A binder for this site has to cover a broad, oily helical surface while also pairing with the charged and polar groups scattered across it. The target is a DUF222 domain-containing protein from Mycobacterium, and the binder is an 86-residue minibinder built around two helices. All structures and binding effects here are model predictions, and experiments might show something different.

Target sequence: MDGPAAGTDRREAEHFLLLLAQICKRTNLQIVSYQRAVDAAVAAGRHQQACELRELMGMTRQDREILADLIDRLQVSADVSVAEERDPAGCHEGSRVRLRP

Starting binder: MISILFAAVGILYRRARRAQRLLKSEDGDEDEKALAKADLKAGLDELEDIMEALAKYDLSPEERRAYRAIRMDVDELEEAWEEAVQ

Predicted starting complex, target first:
Amino acid sequence: MDGPAAGTDRREAEHFLLLLAQICKRTNLQIVSYQRAVDAAVAAGRHQQACELRELMGMTRQDREILADLIDRLQVSADVSVAEERDPAGCHEGSRVRLRP
Amino acid sequence: MISILFAAVGILYRRARRAQRLLKSEDGDEDEKALAKADLKAGLDELEDIMEALAKYDLSPEERRAYRAIRMDVDELEEAWEEAVQ
């Protein structure tokens, strides 16, 4: 629990959540960009290309859903670790003992 | 969680590879290629950030093999990116 750097672990989890959130935001922007490209292709009469762009947009929407699930799972994992860290009586003293061996 | 980070890397790699293929396609128009170019660059930056963080963890032998395989694949995409911006 309090391995070599418990504070570092919490900071790393926060860092990963930030990275995943930024990736999810970019994914949303990419979906908007694909929609604009679909509209432009349709207006130009490029219906085959519009279809291909819709496929890409659909894949990107699936990516967004997976990323949201990963963020949720990472958040849950971080919350469980905090709860366990606060519970075991020996964990507090155990952290210092583990650091000494 | 290591497995969560590997899953995110997989998504980013798939998207970056898709973007690289679009850049190489003769059928794409300039707007589509511009979107793909920006996506590839952003995706490679994101991949590097996550993979650098993963490298600091004590990975199992199976995880380390997966990490090395992905690193090789990402390096190949980075070379393709550098070639495209010349």

Replacements are always in the binder. Each mutant is compared with the parent sequence, the best design up to that point.

## Mutant 1

Leu12Phe/Glu46Arg changes a leucine resting against the target's Ile23 and a glutamate that touches Ile23 and forms a salt bridge with the target's Arg26. The mutant ranks far lower. No reliable bound arrangement emerges, so new contacts cannot be read. Arginine facing Arg26 would trade attraction for repulsion, and phenylalanine may crowd Ile23.

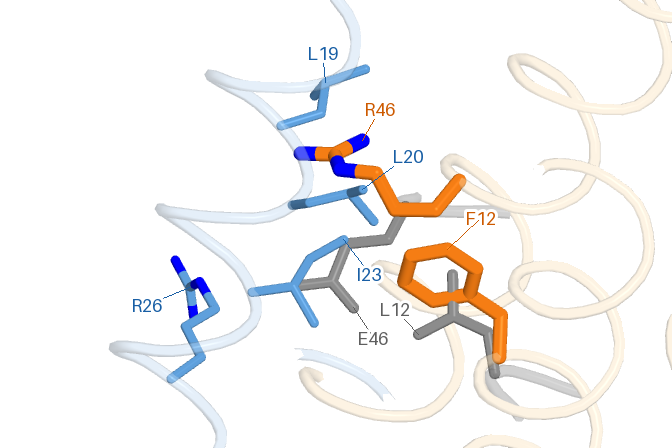
Glu46Arg and Leu12Phe near the target's Leu19, Leu20, Ile23 and Arg26, with old side chains gray, new ones orange and target residues blue. Here and below, any dashes link polar atoms that lie close in one sampled model; a bond that most other predictions lack is treated as absent in the text.

## Mutant 2

In Leu5Met/Lys37Arg, the leucine lies against the target's Phe16, while the lysine makes no lasting contact. This pair outperforms the starting design in silico and becomes the parent sequence. Met5 keeps Phe16 and also reaches the target's Leu20. Since Arg37 stays off the target, the longer, flexible methionine is the likelier contributor, though it is not tested alone.

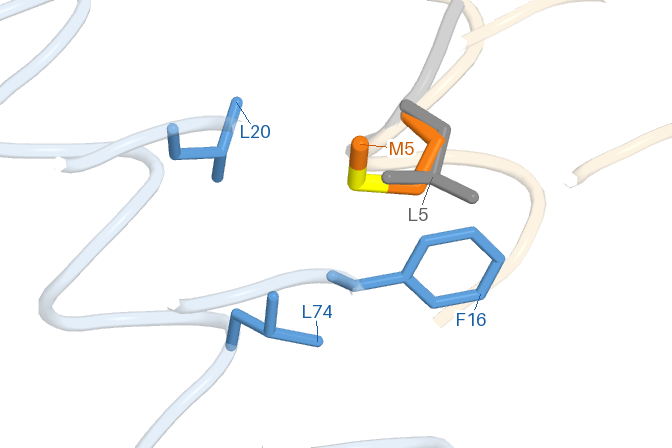
Leu5Met with the target's Phe16, Leu20 and Leu74.

## Mutant 3

Leu12Ala/Tyr57Trp alters the residues touching the target's Ile23 and Glu12, respectively. Predicted binding is much weaker. Trp57 adds contact with the target's Phe16, but Ala12 falls short of Ile23, and the binder's Arg15 loses its salt bridge to the target's Asp63. A gap in the hydrophobic interface is a plausible cause.

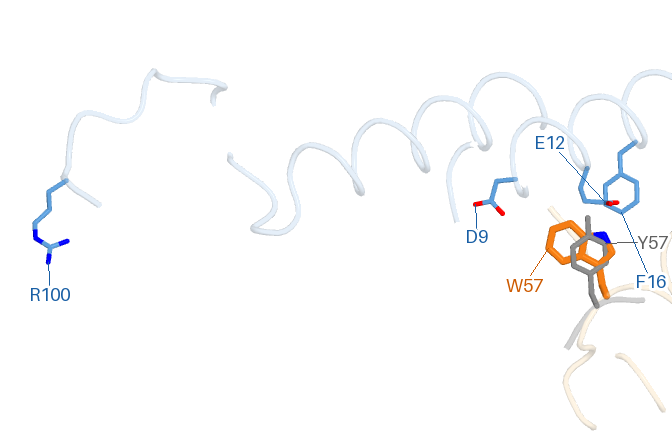
Tyr57Trp with the target's Asp9, Glu12, Phe16 and Arg100.

## Mutant 4

Ile4Lys/Ala42Ser replaces an isoleucine nestled among the target's Leu70, Arg73 and Leu74, and an alanine beside its Arg26. The pair is predicted to destabilize the complex. Both new residues keep those neighbors, but the binder's Met5 slips off the target's Leu20. A positive charge probably sits poorly between two leucines and an arginine.

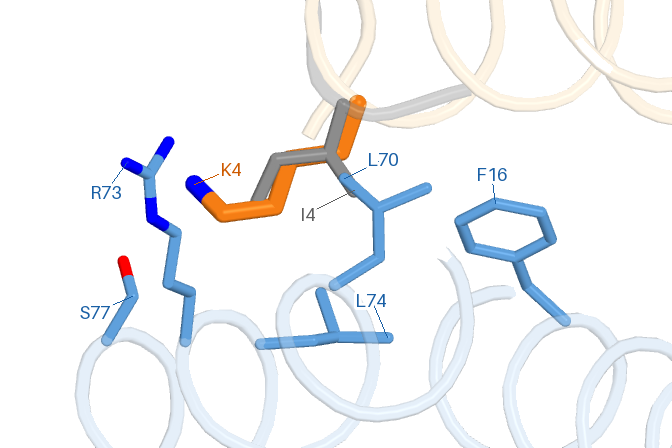
Ile4Lys with the target's Phe16, Leu70, Arg73, Leu74 and Ser77.

## Mutant 5

Leu12Asn/Asp58Met changes the partner of the target's Ile23 and a loop aspartate with no regular contact. The mutant underperforms in silico. Asn12 only grazes Ile23, and Met58 remains uninvolved. Asparagine is close to leucine in size, but its polar amide is likely a poor match for a hydrocarbon surface.

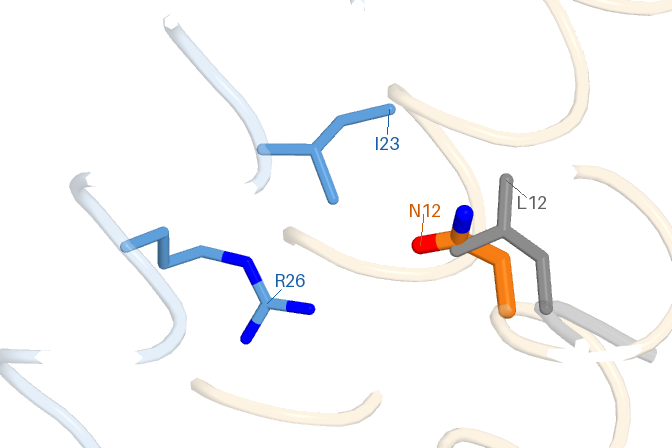
Leu12Asn with the target's Ile23 and Arg26.

## Mutant 6

Next comes Ile4Ser/Arg15His/Leu35Met. On the target, the isoleucine meets Leu70, Arg73 and Leu74, and the leucine meets Tyr34. The arginine hydrogen-bonds to Thr27 and Gln30 and pairs with Asp63, despite lying near Arg26.

The ranking falls sharply. Ser4 gives up most of the isoleucine's contact, His15 retains only a touch on the target's Thr27, and Met35 shifts to its Ser33. Losing both a hydrophobic anchor and a polar network could explain the drop.

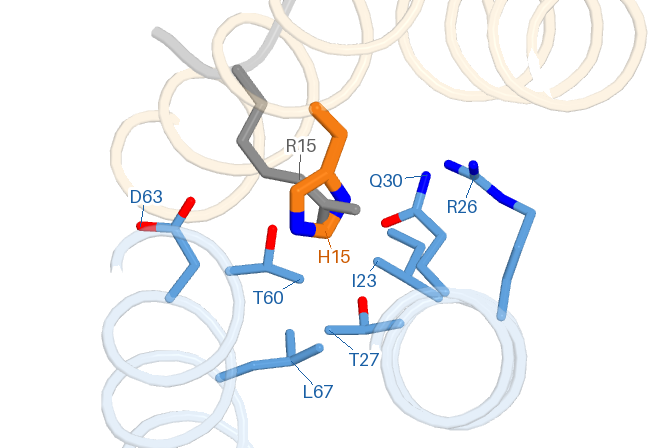
Arg15His with target residues including Arg26, Thr27, Gln30 and Asp63.

## Mutant 7

In Leu12Trp/Ala53Glu/Leu54Met, the first residue contacts the target's Ile23, the second contacts its Phe16, and the third brushes that same ring. This mutant ranks far below the parent sequence. Trp12 still meets Ile23, but Glu53 and Met54 both leave Phe16, and Glu53 skims the target's Glu12 and His15. Excess bulk at 12 and a charge on a nonpolar patch are both suspects.

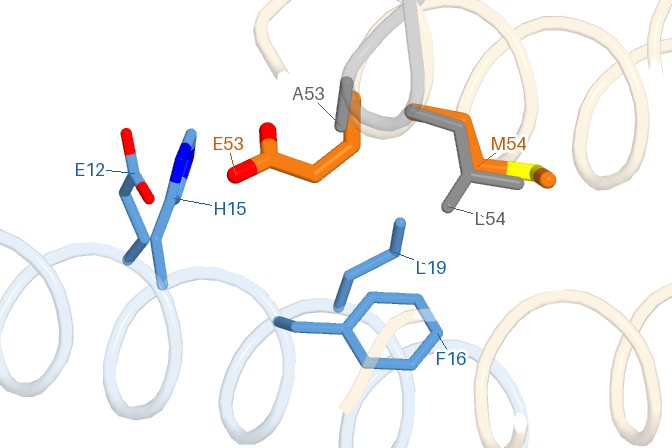
Ala53Glu and Leu54Met with the target's Glu12, His15, Phe16 and Leu19.

## Mutant 8

Glu32Asp/Leu35Trp/Leu54Glu starts from a glutamate touching the target's Leu53 near its Glu52, and two leucines, one against its Tyr34 and one grazing its Phe16. Predicted binding is weaker. Asp32 hydrogen-bonds to the target's Gln49, and Trp35 spreads over its Gln30, Ser33 and Tyr34. However, the binder's Glu54 makes no contact, its Ala53 leaves Phe16, and its Met5 leaves the target's Leu20. These hydrophobic losses may outweigh the gains.

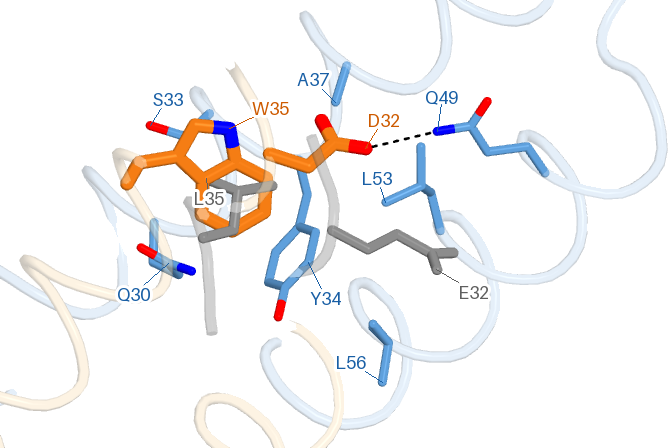
Leu35Trp and Glu32Asp with target residues including Gln30, Ser33, Tyr34, Gln49 and Leu53.

## Mutant 9

Ala7Met/Gly43Tyr enlarges an alanine against the target's Leu70 and a glycine just within reach of its Arg26. The ranking is essentially unchanged. Met7 keeps Leu70, and Tyr43 hydrogen-bonds to the target's Gln30, while the binder's Arg14 loses its salt bridge to the target's Asp63. Both positions seem to have room, with gains and losses perhaps cancelling.

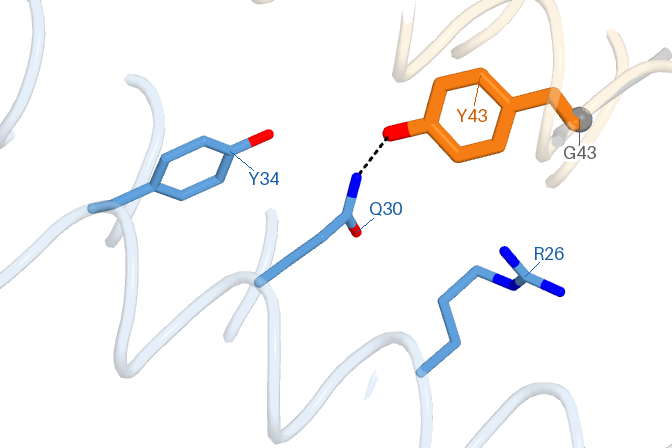
Gly43Tyr with the target's Arg26, Gln30 and Tyr34.

## Mutant 10

Arg15Glu/Glu46Pro removes the arginine linked to the target's Thr27, Gln30 and Asp63, and the glutamate paired with its Arg26. The combination is predicted to destabilize the complex severely. Glu15 gains a salt bridge to Arg26 but faces the like charge of Asp63. Pro46 touches only the target's Ile23, and proline, lacking a backbone NH, may also distort the second helix.

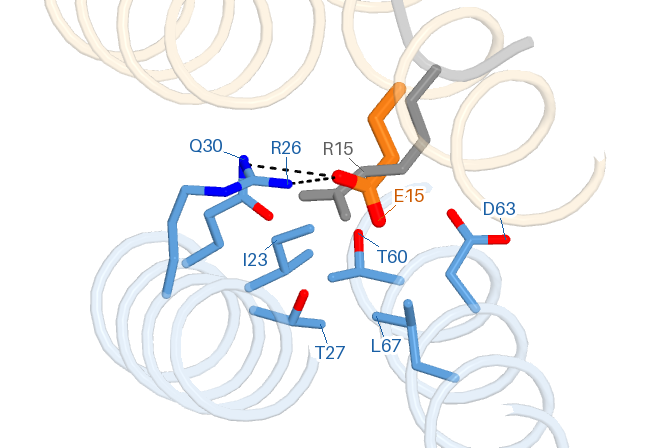
Arg15Glu with target residues including Arg26, Thr27, Gln30 and Asp63.

## Mutant 11

Ile2Leu/Ala7Met/Leu12Phe involves residues that respectively graze the target's Phe16, touch its Leu70 and touch its Ile23. It underperforms by a wide margin in silico. Leu2 loses contact, Met7 keeps Leu70, and Phe12 reaches the target's Leu20, Ile23 and Leu67.

The added contacts do not explain the fall. Met7 was tolerated in mutant 9, whereas every mutant altering Leu12 ranks lower. This suggests that position 12 needs leucine's shape as well as its hydrophobicity, although it is never changed alone.

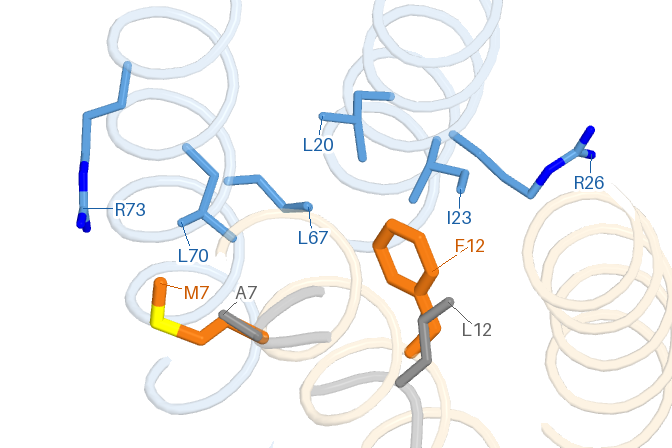
Leu12Phe and Ala7Met with target residues including Leu20, Ile23, Leu67 and Leu70.

## Mutant 12

In Asp39Met/Ala42Pro, the aspartate forms a salt bridge with the target's Arg26 and a hydrogen bond with its Gln30, while the alanine lies against Arg26. Predicted binding hardly moves. Met39 rests on the target's Gln30 and Tyr34, and Pro42 stays beside Arg26. Nonpolar contact may compensate for the lost polar bonds.

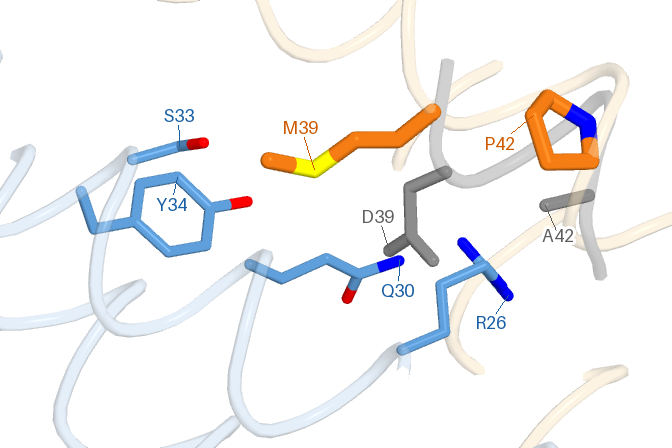
Asp39Met and Ala42Pro with the target's Arg26, Gln30, Ser33 and Tyr34.

## Mutant 13

Asp39Gly/Glu46Phe replaces both acids that pair with the target's Arg26. The mutant ranks lower. Gly39 scarcely reaches the target's Gln30, while Phe46 lies across its Gln22, Ile23 and Arg26. The ring apparently cannot make up for two missing salt bridges, and glycine may also loosen the helix.

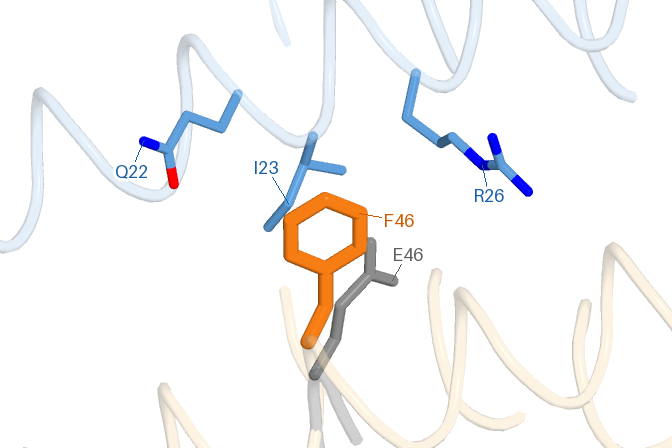
Glu46Phe with the target's Gln22, Ile23 and Arg26.

## Mutant 14

Asp39Asn/Gly43Thr/Tyr57Leu changes the aspartate bonded to the target's Arg26 and Gln30, the glycine near Arg26, and the tyrosine against its Glu12. It performs on a par with the parent sequence in silico. Asn39 keeps only contact with Gln30, Thr43 hydrogen-bonds to Arg26, and Leu57 touches the target's Glu12 and Phe16. Again the charge at 39 looks dispensable, perhaps because the binder's Glu46 remains.

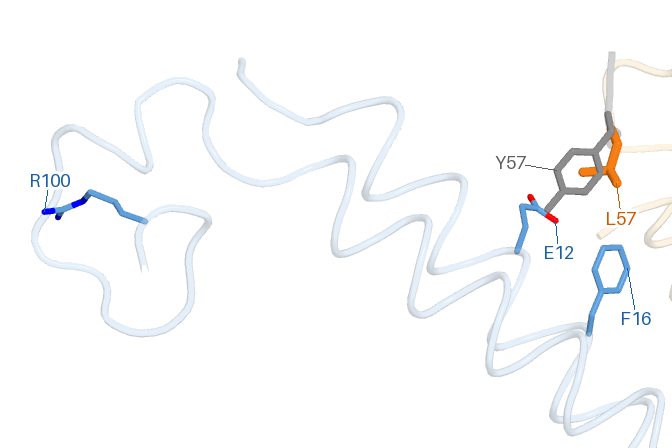
Tyr57Leu with the target's Glu12, Phe16 and Arg100.

## Mutant 15

Ala7Glu/Leu35Met/Gly43Ile acts on residues touching the target's Leu70, touching its Tyr34 and grazing its Arg26, respectively. The trio is predicted to stabilize the complex and becomes the parent sequence. Glu7 keeps Leu70 and adds a salt bridge to the target's Arg73, while Met35 covers its Ser33, Tyr34 and Ala37. Ile43 still makes little contact, but may steady the helix better than glycine.

Elsewhere, the binder's Asp29 pairs with the target's Arg46, and the binder's Arg15 loses its salt bridge to the target's Asp63. No single replacement can be credited.

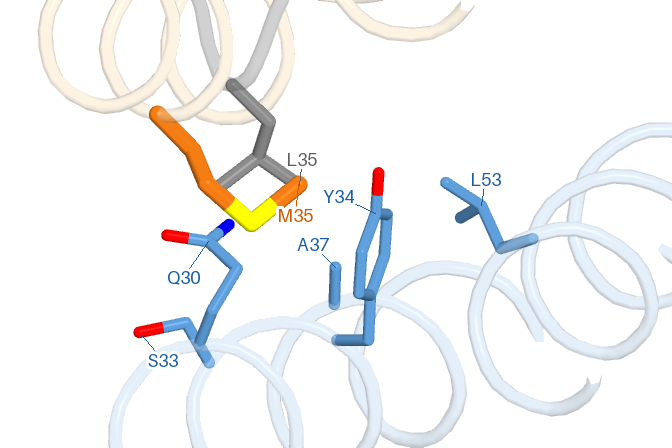
Leu35Met with the target's Gln30, Ser33, Tyr34, Ala37 and Leu53.

## Mutant 16

Ala42Gly/Lys56Leu changes the alanine beside the target's Arg26 and a lysine with no persistent contact. The ranking stays about level. Gly42 only brushes Arg26, Leu56 stays off the target, and the binder's Tyr57 loses a hydrogen bond to the target's Glu12. The lost interactions appear to matter little.

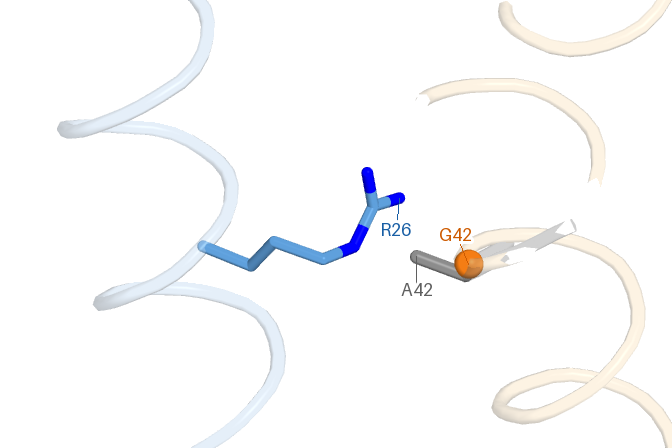
Ala42Gly with the target's Arg26.

## The resulting design

The best design overall is mutant 15, carrying Leu5Met/Ala7Glu/Leu35Met/Lys37Arg/Gly43Ile. It ranks higher than the starting binder, and its interface is predicted with confidence.

Final binder: MISIMFEAVGILYRRARRAQRLLKSEDGDEDEKAMARADLKAILDELEDIMEALAKYDLSPEERRAYRAIRMDVDELEEAWEEAVQ

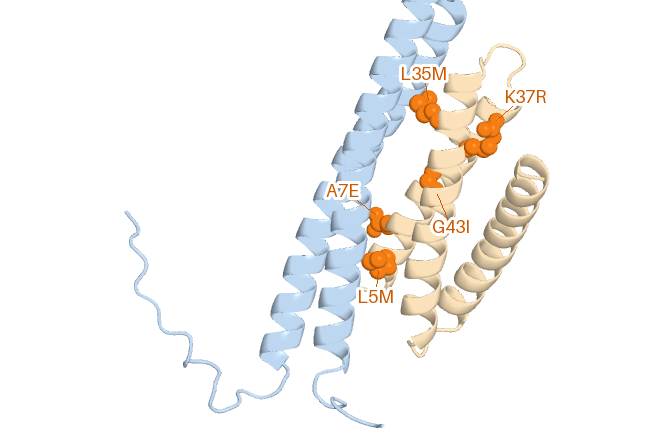
The whole final complex, with the target pale blue, the binder pale orange and side chains that differ from the start as orange spheres.

## What the target asks of a binder

These lessons are inferences from combined replacements. The predictions favor a hydrophobic core made of the binder's Ile4 against the target's Leu70 and Leu74, Met5 across Phe16 and Leu20, and Leu12 against Ile23. The binder's Ala53 also covers the target's Phe16, and its Ile11 meets the target's Ile66 and Leu67, though Ile11 is untested.

Around that core, they favor complementary charges: the binder's Glu46 at the target's Arg26, Glu7 at Arg73, and Arg14, Arg15 and Arg18 near Thr27 and Asp63. Flexible Met35 suits the target's surface from Ser33 to Ala37. Binder positions 39, 42, 43 and 57 are more forgiving.

The predictions argue against smaller, polar or aromatic residues at binder position 12, polar residues at 4, acids at 53 or 54, and giving up Arg15 or Glu46, especially by reversing their charges.